Scientist: The target is a BolA-like protein: MPMEAHVIEAMIKEAYPDARVVIEDLRGDGDHYSALVVSEAFRGKTRVQQHQMVYGALQGRMGGELHALALQTATPDAAPDWAKA

The starting minibinder is: MSMNASEVKKEARRIMVRQAKRHGLDSPRVLKRFEKMIASEDDFLEEIAEFLEKGKLSEDTFELFAINLYYIFYRDYYANGEDDEDFFFKLN

How does it sit?

Colleague: All structures and binding effects here are computed, not measured. The binder's second helix lies against a target helix, with binder E41 forming a salt bridge to target R47, and binder F44 and F51 flanking target V48. Binder L57, in the following loop, rests on target Q52. The third helix runs from target Y55 across the strands, where binder N68 hydrogen-bonds to the backbone of target L71, and binder R75 to target S34 and Q72.

Scientist: Does the swap N92->E reduce the binder's affinity for the target?

Colleague: No, predicted affinity stays about the same. This last residue of the binder only grazes target R47, and glutamate makes no lasting contact. The start remains the working design.

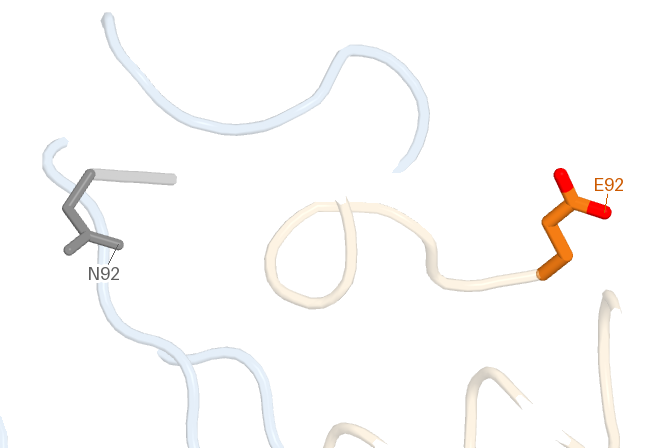
N92->E, with the old binder overlaid on the new pose, the old side chain gray and the new orange; target residues would be blue, but none is close enough. Here and below, any dashes link polar atoms that lie close in one sampled model; the text goes by what most predictions agree on, which may be fewer bonds.

Scientist: After E41->Y, K56->D, N68->H and R75->A together, does binding go down?

Colleague: Yes, predicted binding goes down, so they are dropped. Binder Y41 rests on target R47 without the salt bridge, H68 trades the target L71 backbone for Y55 and M62, and A75 loses both hydrogen bonds. Binder D56 keeps its backbone bond to target Q52. Any of the losses could matter.

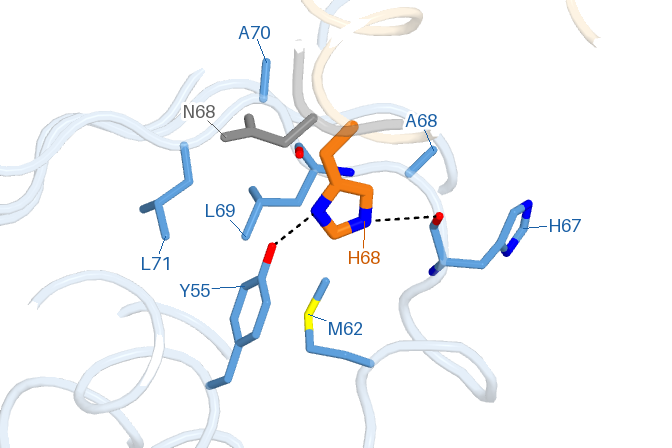
N68->H near target Y55, M62 and L71.

Scientist: Do F44->Y, K56->L, F65->M and I72->H compromise recognition of the target?

Colleague: No, modelled recognition improves, and all four enter the working design. Binder Y44 adds a hydrogen bond to target H51, and H72 adds one to the backbone of target L71, both keeping their earlier packing. Binder L56 and M65 retain the old contacts. The new bonds plausibly help, but no swap is isolated.

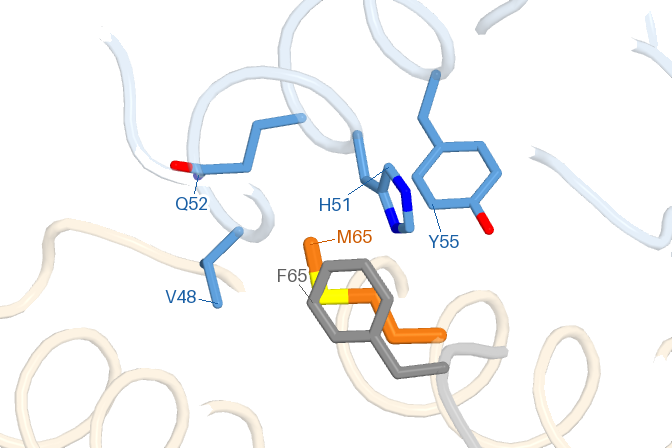
F65->M among target V48, H51, Q52 and Y55.

Scientist: Is R75->E favourable or unfavourable for binding?

Colleague: Unfavourable in the prediction, so arginine stays. Binder E75 still touches target L26 but loses the hydrogen bonds to S34 and Q72. A shorter, negatively charged side chain seems a poor substitute on this face of the strands.

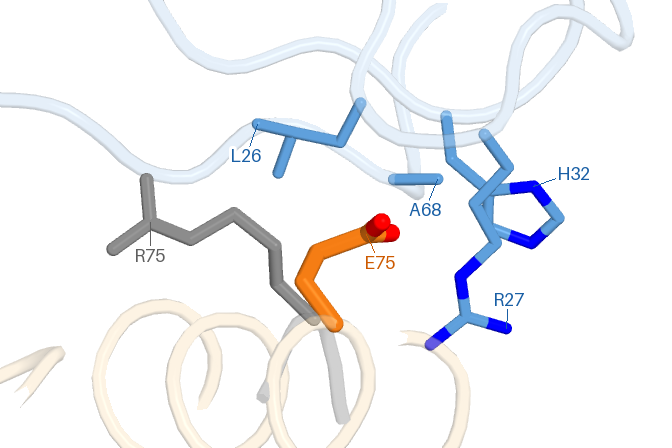
R75->E near target L26, R27 and H32, with the old binder overlaid on the new pose.

Scientist: Will Y71->A let the binder engage the target more strongly?

Colleague: Yes, it is predicted to engage more strongly, and alanine joins the working design. It gives up target H32 but still touches A68, L69 and A70. Binder H23 and Y70 now reach target H32, and binder I67 meets target A68. Removing the ring probably lets the neighbours settle closer.

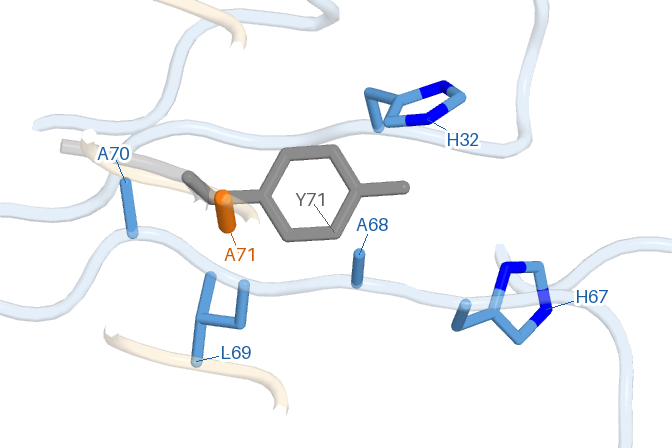
Y71->A beside target H32, A68, L69 and A70.

Scientist: Is binding worse or better with A12->V, Y78->V, K90->L and N92->Q?

Colleague: Neither; predicted binding hardly changes, and none is kept. Binder positions 12, 90 and 92 have no stable contact before or after. Binder V78 loosens on target R27, while binder A79 picks up target L26 and R27, perhaps compensating.

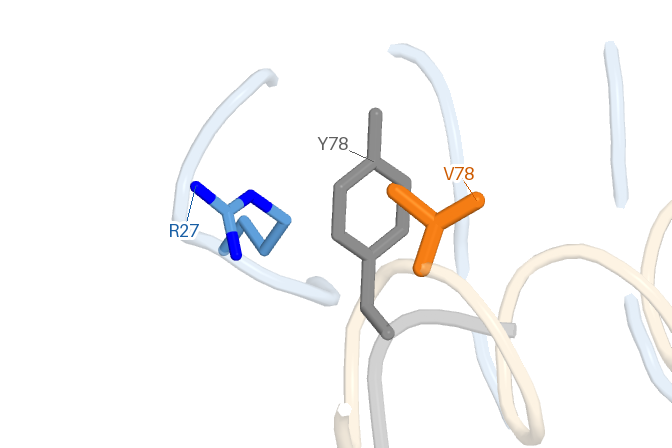
Y78->V beside target R27.

Scientist: Does F51->L reduce affinity?

Colleague: No, computed affinity is about level, and phenylalanine stays. The binder's ring lies against target V48 and Q49, whereas leucine only brushes V48 and Q52. Full contact here seems dispensable.

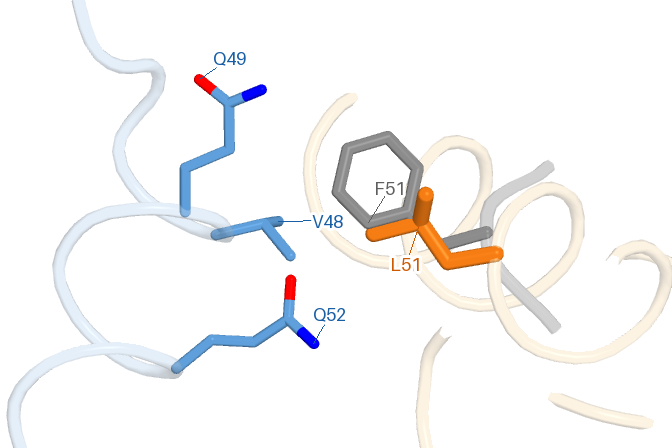
F51->L near target V48, Q49 and Q52.

Scientist: After D60->R, does binding drop?

Colleague: No, it holds level in the prediction, and the swap is left out. Neither side chain at binder position 60 makes a lasting target contact, which may be why reversing the charge matters so little.

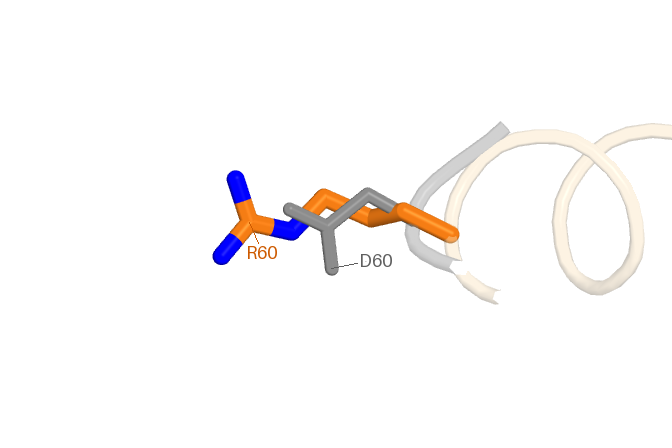
D60->R, with no target residue close enough to draw.

Scientist: Do T61->E and Y78->V compromise recognition?

Colleague: No, modelled recognition is essentially unaffected, so the working design stands. Binder T61 skims target Y55, while glutamate hydrogen-bonds to target Q52. Binder V78 touches target R27 as tyrosine does. An extra hydrogen bond need not bring a gain, since polar groups give up water to form it.

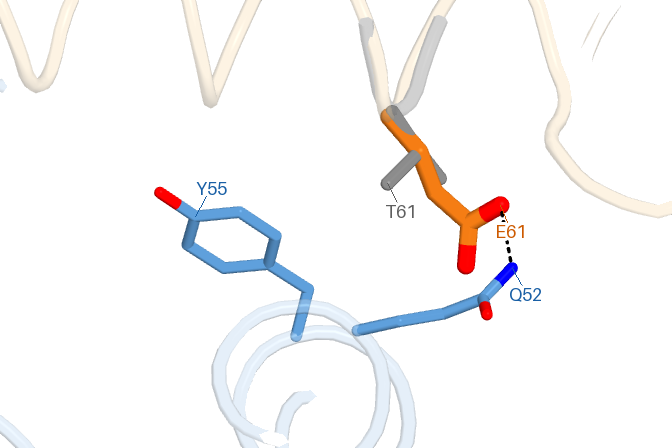
T61->E near target Q52 and Y55.

Scientist: Are N68->S and D86->F favourable or unfavourable?

Colleague: Favourable, as computed, and both enter the working design. Binder N68 bonds to the backbone of target L71; the smaller serine bonds to the backbones of both L69 and L71. Binder position 86 has no steady contact either way, yet the tail gains some, with L91 on target L36 and N92 bonding to target R47 and Q50. Serine offers the more direct explanation, but the pair shares the credit.

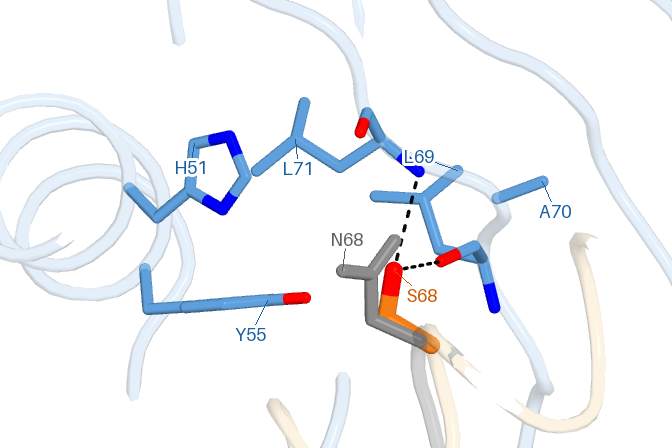
N68->S beside target L69, A70 and L71.

Scientist: Will D60->R with A79->R make the binder engage more strongly?

Colleague: No, about as strongly in the prediction, and neither is kept. Both binder positions lack stable target contacts before and after. Binder R75 loses its bond to target S34 at no evident cost.

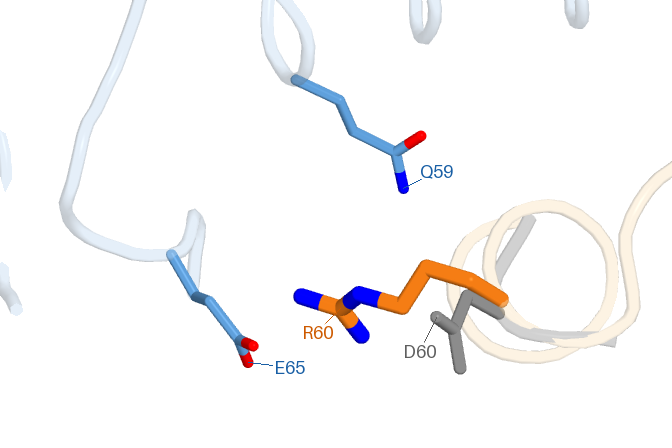
D60->R near target Q59 and E65.

Scientist: Is binding worse or better with L64->N and A71->K?

Colleague: Predicted binding is far worse, so both are dropped. Binder N64 keeps leucine's contacts with target Y55, though it is less hydrophobic. Binder K71 adds a bond to the backbone of target D31, but binder H23 and Y70 lose target H32. I suspect crowding by lysine, although the asparagine may contribute.

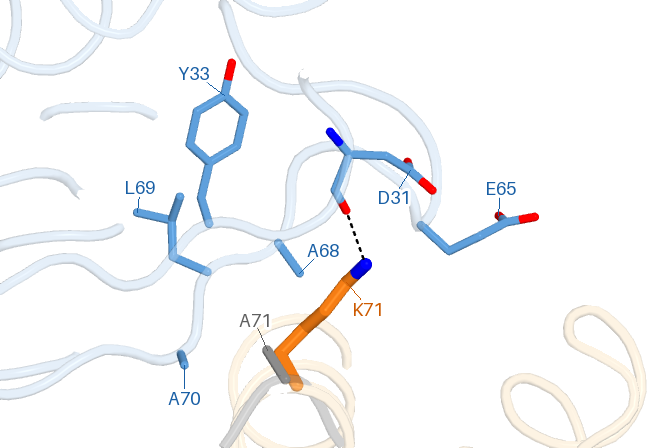
A71->K near target D31, A68, L69 and A70.

Scientist: Do R75->K and A79->R reduce affinity?

Colleague: No, predicted affinity is much the same, and the working design stands. Binder K75 lies against target L26 and S34 without arginine's hydrogen bond, and position 79 still finds no partner. A long, positive side chain at 75 may matter more than that particular bond.

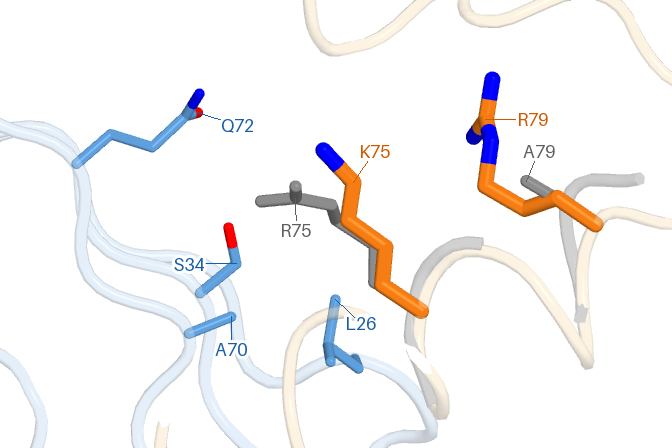
R75->K and A79->R, with target L26, S34, A70 and Q72.

Scientist: After E41->D and A71->V, does binding go down?

Colleague: Yes, computed binding falls, and neither is kept. Binder D41 preserves the salt bridge to target R47, and V71 adds target H32 to alanine's contacts, but binder L91 leaves target L36 and P80. Either the shorter acid or the bulkier valine could be shifting the fit.

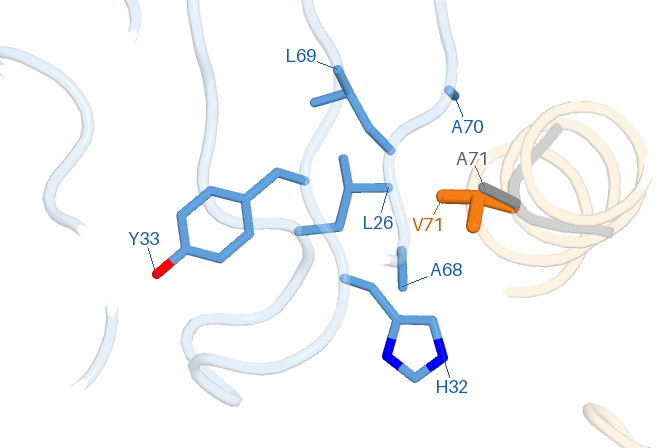
A71->V near target H32, A68, L69 and A70.

Scientist: Does L57->R compromise recognition?

Colleague: Yes, modelled recognition suffers badly, so leucine stays. Both side chains rest on target Q52, and the contacts don't explain the drop. Perhaps leucine supports this binder loop in a way a charged residue cannot.

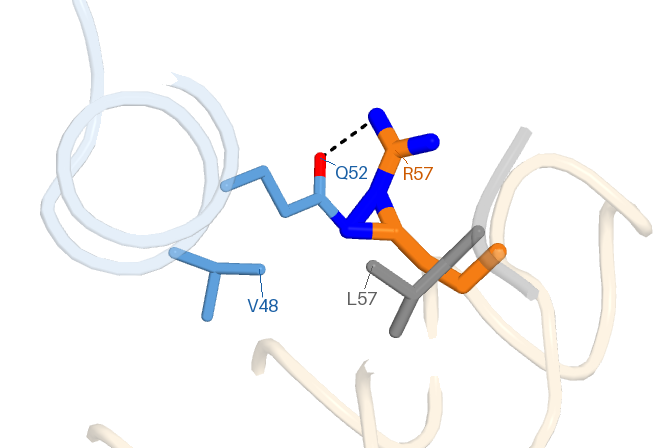
L57->R near target V48 and Q52.

Scientist: Are A12->V and R75->K favourable or unfavourable?

Colleague: Neither; they look neutral in the prediction and are left out. Binder position 12 stays clear of the target. Binder K75 keeps the contact with target L26 and this time the bond to S34, again suggesting that lysine can stand in for arginine.

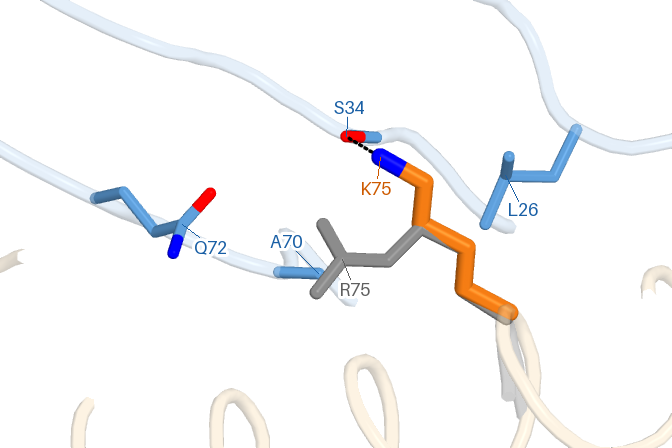
R75->K near target L26, S34, A70 and Q72.

Scientist: Will E41->Q, Y74->D, Y78->F and F89->W let the binder engage more strongly?

Colleague: No, less strongly, as modelled, so all are dropped. Binder Q41 reduces the salt bridge with target R47 to a hydrogen bond. Binder D74 gains a salt bridge to target R27 but gives up tyrosine's packing on L26, R27 and H32 and its bond to D29. Binder F78 still touches target R27, and position 89 has no steady contact. The losses at 41 and 74 are both plausible causes.

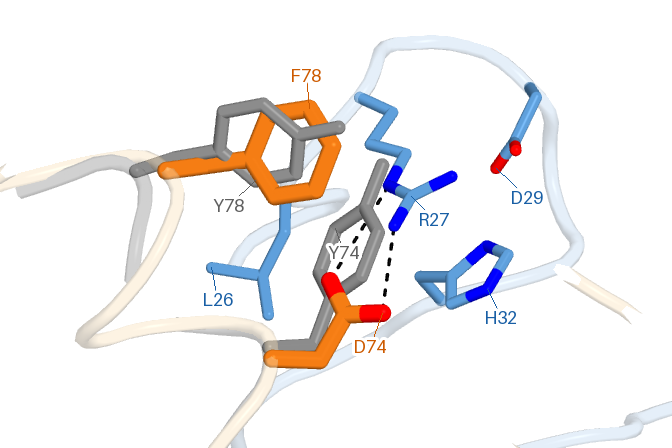
Y74->D and Y78->F near target L26, R27, D29 and H32.

Scientist: Is binding worse or better with S58->Y and R75->L?

Colleague: Far worse in the prediction, and neither is kept. Binder position 58 loses a faint touch on target Q59. Binder L75 keeps target L26 but cannot hydrogen-bond to S34, and the binder's tail loses contacts with target L36, P80 and R47. That fits a preference for positive charge at 75, though Y58 may share the blame.

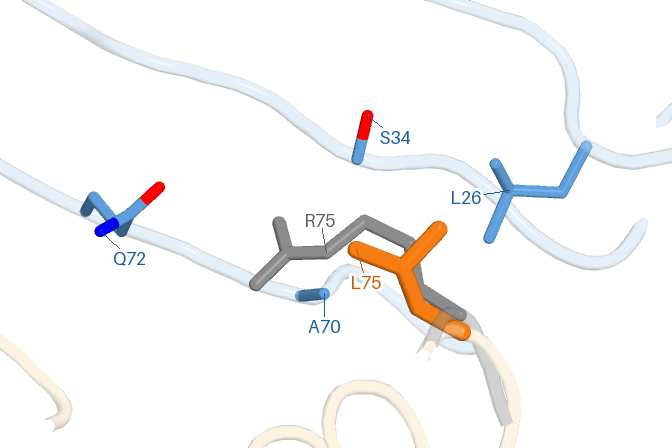
R75->L near target L26, S34, A70 and Q72.

Scientist: Which design comes out best overall?

Colleague: The one carrying F44->Y, K56->L, F65->M, N68->S, Y71->A, I72->H and D86->F: MSMNASEVKKEARRIMVRQAKRHGLDSPRVLKRFEKMIASEDDYLEEIAEFLEKGLLSEDTFELMAISLYAHFYRDYYANGEDDEFFFFKLN

It is predicted to bind far better than the start, with a confidently modelled interface.

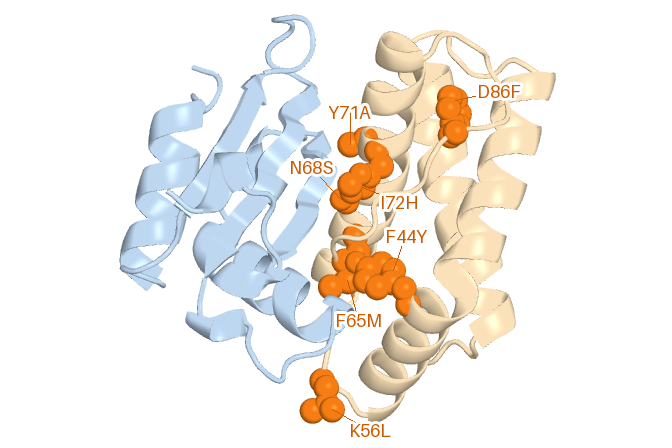
The final complex, with the target pale blue, the binder pale orange and the changed side chains as orange spheres.

Scientist: So what does this target want from a binder?

Colleague: Along the target helix, the predictions favour binder E41 opposite R47, Y44 packing and bonding at H51, and hydrophobic L57, L64 and M65 around Q52 and Y55. Against the strands, they favour tiny A71, with S68 and H72 offering hydrogen bonds to the target backbone. Further along, they favour aromatic Y74 by target R27 and H32, and arginine or lysine at binder position 75. The clearest single-swap evidence concerns binder positions 57, 71 and 75; the other preferences are inferred from contacts and grouped swaps.

The predictions argue against arginine at 57, bulk at 71 and losing the positive charge at 75, while the swaps at binder positions 12, 51, 60 and 79 make little difference.